Interviewer: A tryptophan, with a second right beside it, sits on a helix of our target, a metallophosphoesterase from Sporomusaceae. The target reads: MKRLGILSDTHGNLQLLKQAVEETGPVDMWLHAGDYIRDARWLATWCPVPVIAVAGNCDRPGDGKVEEFVEIENLLIWLTHGHRQHVKNGRGDLVWWAEQYGAQIAVYGHTHQNENQVQNSVLIFNPGSLDHFRDEAPSWGRVSIENGKVVEAEILHFQGFEPFSIEK

The starting design, a 72-residue minibinder, reads: SLWEAFRAANAASGGSITPPRFLASNSALRSRVVRIRQQHPAELRSIYERYESGELSDEEFLRRIEAELARQ

Co-folded model of the target and the binder:
């Protein structure tokens, strides 16, 4: 089993990034969908596993690659920030390109809105954002792959609030 | 040629890949195709759409991608 941690739109919130990594538990790799790619580089300075990252729209030209592909057990994962696929106007372009690539997972960011759904046999996964100046709850993701299949895909939230909170 | 490289890769995989998957999986080619999309998005999209529709064969698709790479 391979476990992937997935982050995006961390926007320099390094303390929250560190907390998210700690709360995720062991993973085999981190993916970071941009804004800022330098936050992923910071993660790489202390995290013992590979960190694969792309540049977002708020990163400078030349800060890094704008798209990456990762292959795990014949699954192709496409990593992009999403701004060049116009994801704020819908996921049509993102899904279309994922299908053309033969990708089974498209990881994107940019919208600061988490998403975890399958469309046209592609797992469309946006981990959300750690930039929490709005009312939206911070989030990130974890995806598990076993025997060439996605066996788990989760949006994660901080466990710093009351873990046993039952309200009716 | 891209066609010859694809045939070799496809044979090595037991015939299990498509030309679009081949381009996405090869890191050097992937980077170059991404640059074409940034510079000539409509032309690249047209080539992929014509392949998806069945108008272009595997070989014709890759020859058109190769022509786009040569323009850069």
């Amino acid at each position: 089993m391979k476990r992937l941690g997935i982050l995006s739109d961390t926007h320099g919130n390094l303390q929250l990034l560190k907390q998210a990594v700690e709360e995720t538990g062991p993973v085999d790799m981190w993916l970071h969908a941009g804004d800022y790619i330098r936050d992923a580089r910071w993660l790489a300075t202390w995290c013992p596993v590979p960190v694969i990252a792309v540049a977002g729209n708020c990163d400078r030209p030349g800060d890094g690659k704008v798209e990456e592909f990762v292959e795990i057990e014949n699954l192709l994962i496409w990593l992009t920030h999403g701004h060049r696929q116009h994801v704020k106007n819908g996921r049509g372009d993102l899904v279309w390109w994922a299908e053309q690539y033969g990708a089974q997972i498209a990881v994107y960011g940019h919208t600061h809105q988490n998403e975890n759904q399958v469309q046209n046999s592609v797992l469309i996964f946006n981990p959300g954002s750690l930039d929490h100046f709005r009312d939206e709850a911070p989030s990130w993701g974890r995806v598990s792959i076993e025997n060439g299949k996605v066996v788990e895909a989760e949006i994660l939230h901080f466990q710093g609030f009351e873990p046993f909170s039952i309200e009716k | 040629s891209l066609w010859e490289a694809f045939r070799a890769a496809n044979a090595a995989s037991g015939g299990s890949i498509t030309p679009p998957r081949f381009l996405a999986s090869n890191s050097a080619l992937r980077s170059r195709v991404v640059r074409i999309r940034q510079q000539h998005p409509a032309e690249l999209r047209s080539i992929y759409e014509r392949y998806e529709s069945g108008e272009l064969s595997d070989e014709e698709f890759l020859r058109r991608i190769e022509a786009e790479l040569a323009r850069q």

How is each mutant judged?

Designer: Against the baseline, the best design so far. Structures and outcomes alike are computed, not measured, with each replacement's effect inferred from a prediction of the interface. The model cannot place the starting design on the target with confidence.

Interviewer: What does Ser25Ile do, in the binder's second helix?

Designer: Computed binding goes down. Neither the polar serine nor the branched, greasy isoleucine gives a reliable placement, so contacts can't say why.

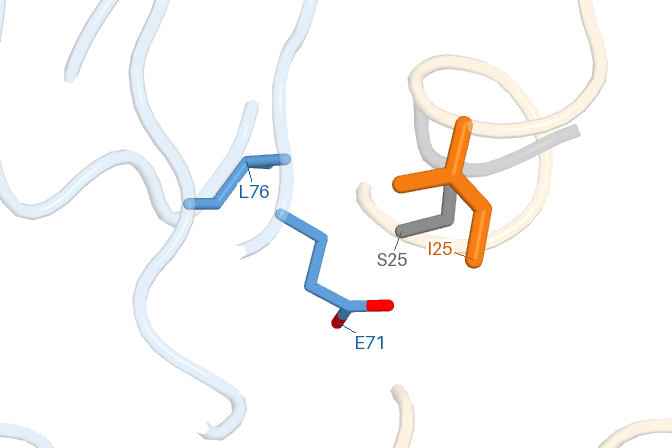
Ser25Ile with target Glu71 and Leu76; in close-ups the old side chain is gray, the new one orange and target residues blue. Dashes in these pictures mark polar contacts in a single prediction; the text follows the consensus of the predictions, so the two can differ.

Interviewer: And Ala24Leu, next door?

Designer: It is less likely to bind, by the model. Leucine adds hydrophobic bulk, but the binder remains unplaced.

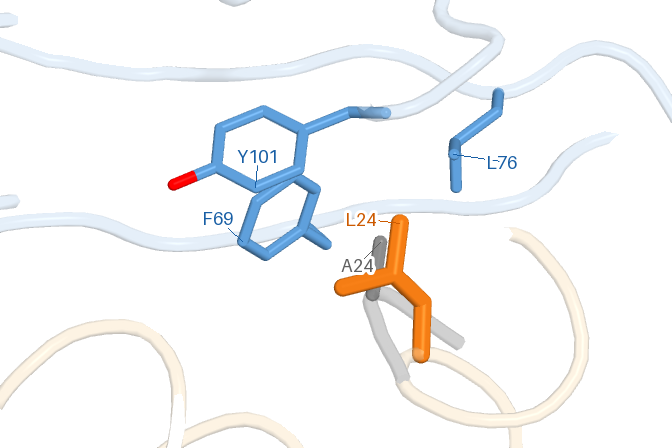
Ala24Leu with target Phe69, Leu76 and Tyr101.

Interviewer: Arg21Tyr, in the same helix?

Designer: Computed binding drops. A positive charge gives way to an aromatic ring, with no trustworthy contacts to compare.

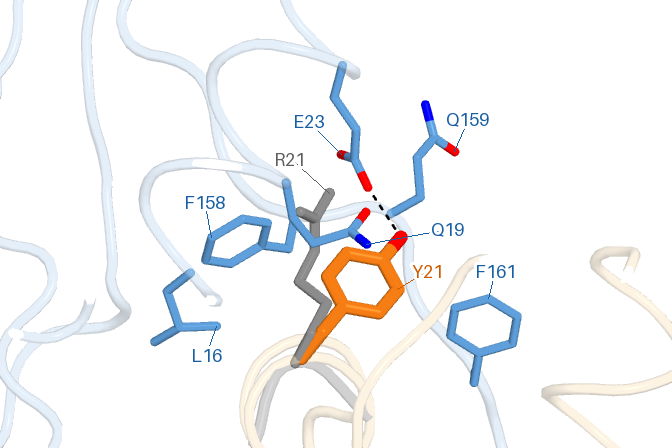
Arg21Tyr, the old binder laid onto the new pose, with target Leu16, Gln19, Glu23 and Phe158.

Interviewer: What about Tyr48Phe+Glu49Gln, in the fourth helix?

Designer: The model makes this mutant less likely to bind. It loses a hydroxyl and a negative charge together, and its position stays uncertain.

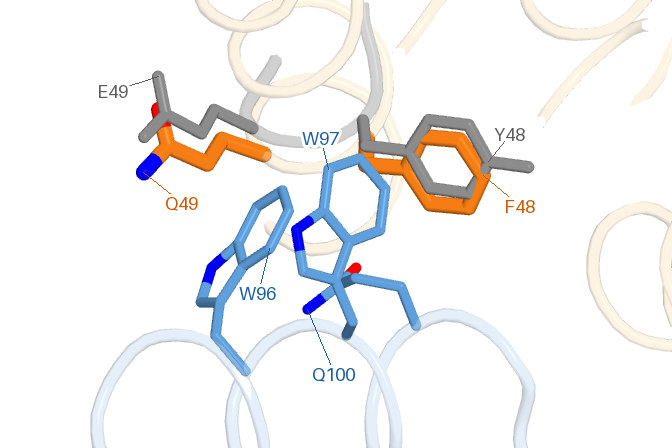
Tyr48Phe+Glu49Gln with target Trp96, Trp97 and Gln100.

Interviewer: Arg30Val, in the third helix?

Designer: Computed binding goes up, and this becomes the baseline. The binder now has a credible placement, with Val30 against target Phe69. A compact hydrophobic group probably suits that ring better than a long, charged one.

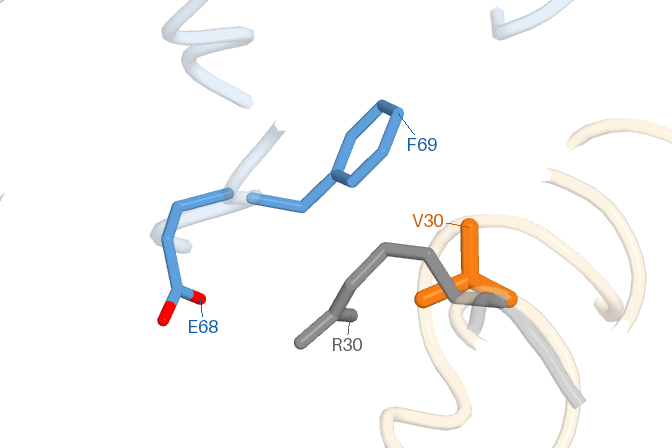
Arg30Val with target Glu68 and Phe69.

Interviewer: How does Pro20Leu fare, in the second helix?

Designer: It is far less likely to bind, by the model. Proline only grazes target Gln100 and Tyr101, yet with leucine the placement becomes unreliable. Such faint contacts don't explain the loss.

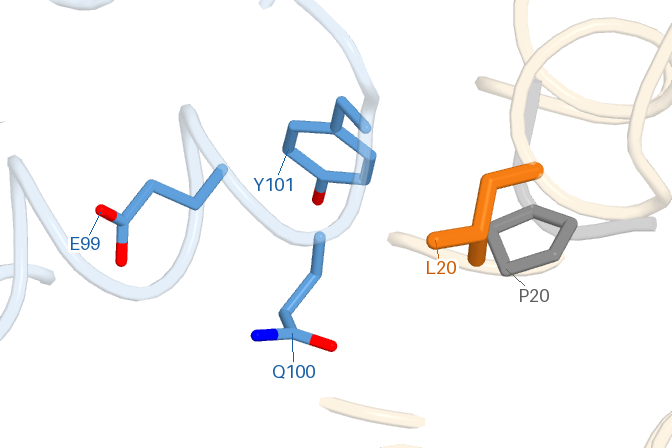
Pro20Leu, laid onto the earlier pose, with target Glu99, Gln100 and Tyr101.

Interviewer: And Pro20Gln+Arg37Glu?

Designer: Computed binding holds about level, so the baseline stays. Gln20 grazes the same residues as proline. In the third helix, Arg37 has a salt bridge to target Glu67 and a hydrogen bond to Tyr101. Glu37 trades those for a salt bridge to target Arg84, while still leaning on Trp97. With both charges nearby on the target, either sign finds a partner.

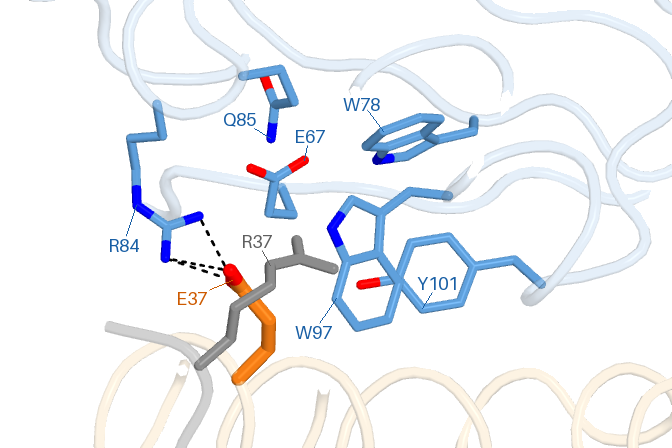
Arg37Glu with target Glu67, Arg84, Trp97 and Tyr101.

Interviewer: Leu44Met, in the fourth helix?

Designer: Computed binding falls steeply. Leucine rests against target Trp97, whereas methionine leaves the binder without a dependable position. Both are hydrophobic, so leucine's branched shape probably matters.

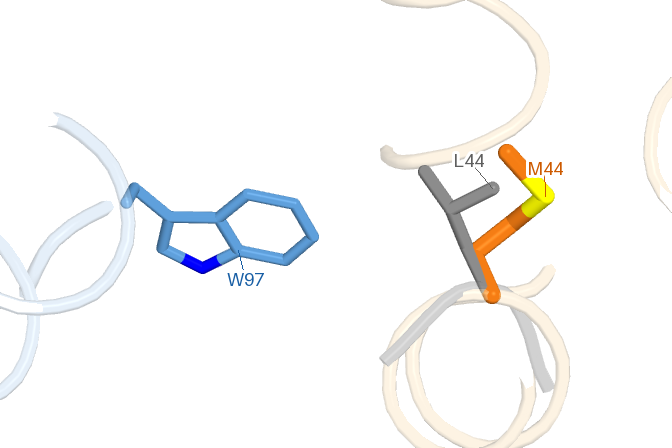
Leu44Met, laid onto the earlier pose, with target Trp97.

Interviewer: What does Arg37Asp do?

Designer: It makes the design more likely to bind, by the model, and is carried forward. Aspartate gives up arginine's contacts with target Glu67, Trp97 and Tyr101 for a salt bridge to Arg84. The short acid may hold that pairing with less flexibility than glutamate, though glutamate appears only alongside another replacement, which blurs the comparison.

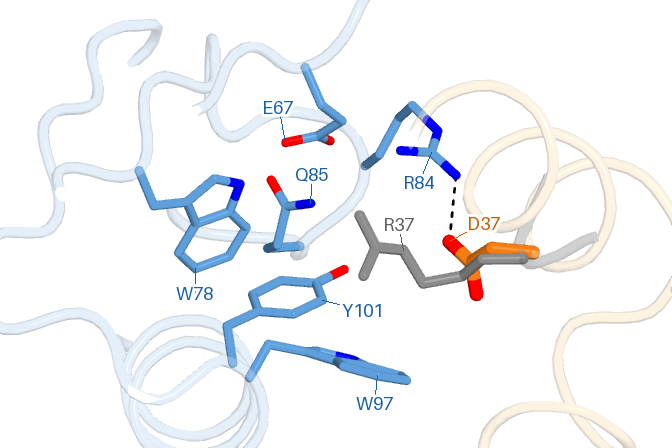
Arg37Asp with target Glu67, Arg84, Trp97 and Tyr101.

Interviewer: Glu52Trp, in the fourth helix?

Designer: Computed binding goes down sharply. Glutamate hydrogen-bonds to target Trp96 and Gln100; with tryptophan, the model no longer places the binder reliably. The big ring cannot accept hydrogen bonds as a carboxylate does, and may crowd the site.

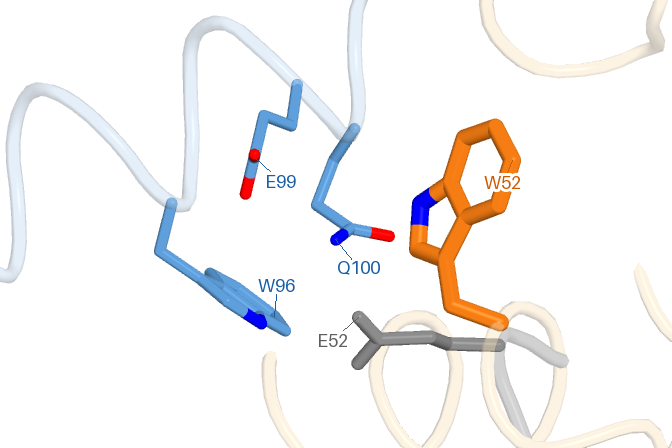
Glu52Trp, laid onto the earlier pose, with target Trp96, Glu99 and Gln100.

Interviewer: What about Pro20Gly+Gln38Lys?

Designer: By the model, this pair is more likely to bind, and it becomes the baseline. Position 20 still brushes target Gln100 and Tyr101, and position 38, in the third helix, still brushes Val66 and Arg84. Binder Glu52 also comes near target Glu99, a like charge. None of that explains the gain, and neither replacement can take sole credit.

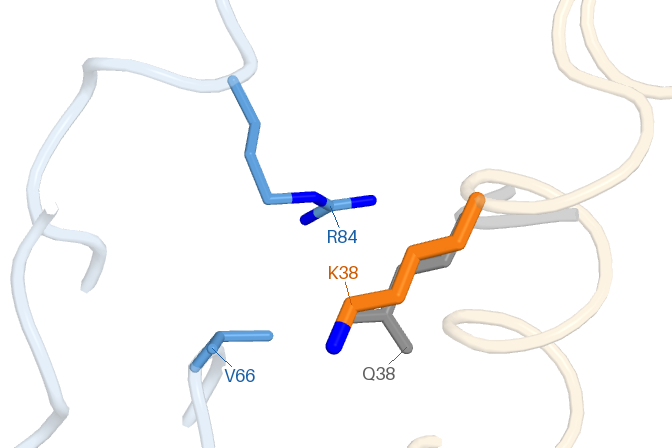
Gln38Lys with target Val66 and Arg84.

Interviewer: Val34Ala, in the third helix?

Designer: There is a large drop in computed binding. Valine nestles against target Glu67, and with alanine the placement turns uncertain. Even a charged side chain has a carbon stem to lean on, and alanine may be too short to reach it.

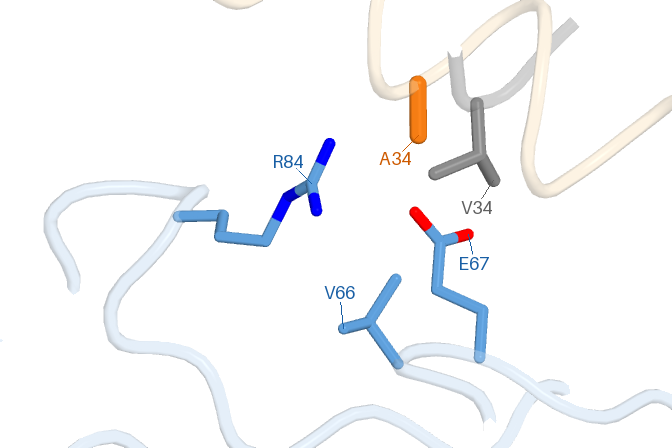
Val34Ala with target Val66, Glu67 and Arg84.

Interviewer: And Ser27Val+Lys38Gln, both in that helix?

Designer: Computed binding rises, so both are kept, restoring the original glutamine. Ser27 skims target Lys65, while Val27 has no consistent partner. Gln38 now sits against target Val66, which lysine only brushes, and binder Glu52 loses its hydrogen bond to Gln100. Closer packing may help, as may removing a positive charge near Arg84, but the two replacements' effects can't be separated.

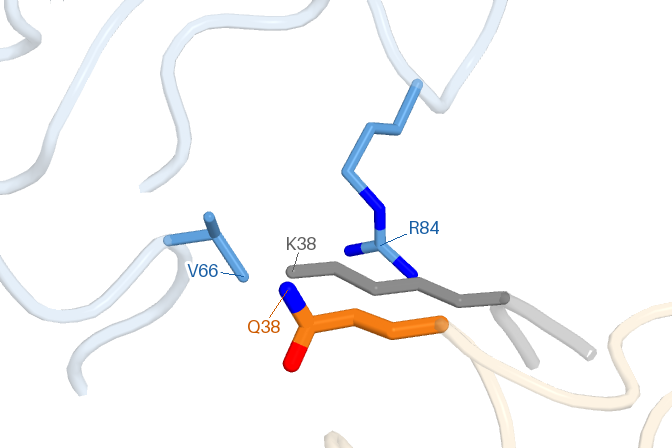
Lys38Gln with target Val66 and Arg84.

Interviewer: Gly20Gln+Ser25Arg, in the second helix?

Designer: That mutant is much less likely to bind, by the model. Gly20 lightly touches target Gln100 and Tyr101, and Ser25 lightly touches Glu71 and Leu76; afterwards no placement is trustworthy. Gln20 is tolerated in an earlier pair, which casts suspicion on the bulky arginine without isolating it.

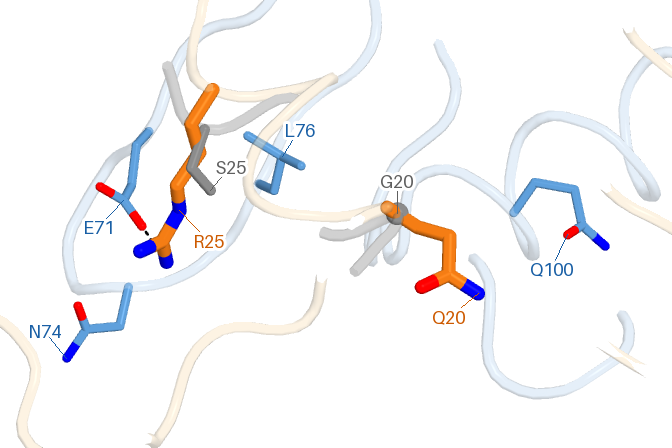
Gly20Gln+Ser25Arg with target Glu71, Asn74, Leu76 and Gln100.

Interviewer: How about Arg21Glu+Arg45Tyr?

Designer: Computed binding plunges. Arg21 forms a salt bridge with target Glu71, hydrogen-bonds to Gln104 and the backbone of Asn74 and Gly102, and lies against Leu76 and Gly102. Arg45, in the fourth helix, pairs with target Asp93 and lies against Trp96. The mutant has no secure placement. Glu21 would presumably repel Glu71, and tyrosine cannot form a salt bridge, so either could be responsible.

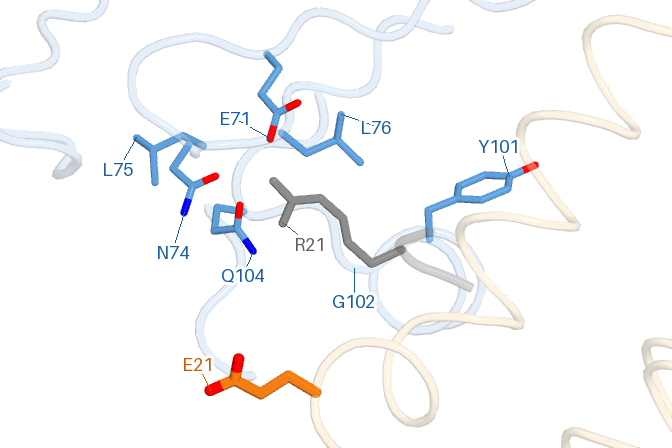
Arg21Glu, laid onto the earlier pose, with target Glu71, Asn74, Leu76, Gly102 and Gln104.

Interviewer: And Leu44Trp?

Designer: The model finds it far less likely to bind. Tryptophan makes only glancing contact with target Trp97, where leucine sits snugly, although binder Glu52 regains its hydrogen bond to Gln100. As with methionine, fit seems to count for more than hydrophobicity alone.

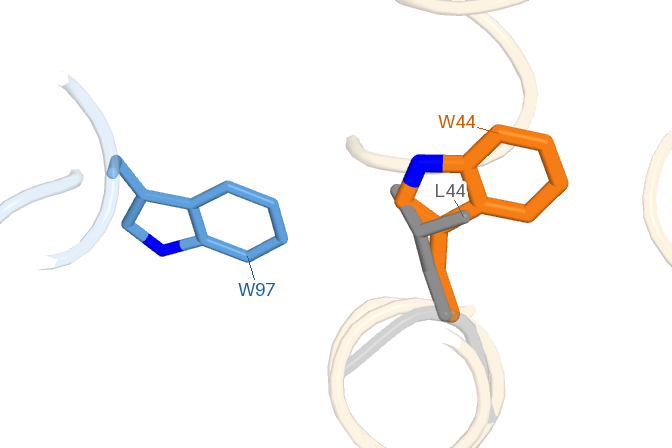
Leu44Trp with target Trp97.

Interviewer: Which design comes out best overall?

Designer: The one carrying Pro20Gly+Ser27Val+Arg30Val+Arg37Asp. By the model, it is far more likely to bind than the start, and its interface is predicted with confidence. It reads: SLWEAFRAANAASGGSITPGRFLASNVALVSRVVRIDQQHPAELRSIYERYESGELSDEEFLRRIEAELARQ

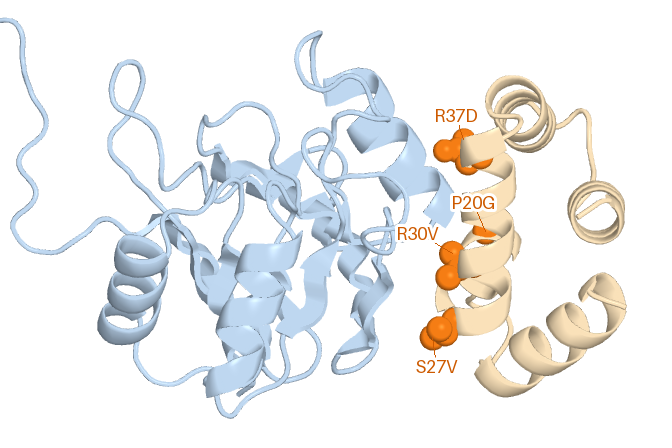
The final complex, with the target pale blue, the binder pale orange and side chains that differ from the start as orange spheres.

Interviewer: So what does this target want from a binder?

Designer: The predictions favor covering its paired tryptophans with the binder's fourth helix: branched Leu44 against Trp97, aromatic Tyr48 across both rings and Gln100, and Arg45, Glu49 and Glu52 around Trp96, with Glu52 accepting a hydrogen bond. They favor compact nonpolar side chains nearby: binder Val30 on target Phe69, Ala24 on Phe69 and Tyr101, and Val34 on Glu67. Neutral Gln38 adds contact with target Val66.

They also favor matched charges: binder Arg21 for target Glu71 and the nearby backbone, Arg45 for Asp93, and a short acid at 37 for Arg84. On this evidence, avoid replacing Arg21, shrinking Val34, putting methionine or tryptophan at 44, or putting tryptophan at 52. Be wary, too, of larger side chains at 20, 24 and 25, where the best design has only glycine, alanine and serine.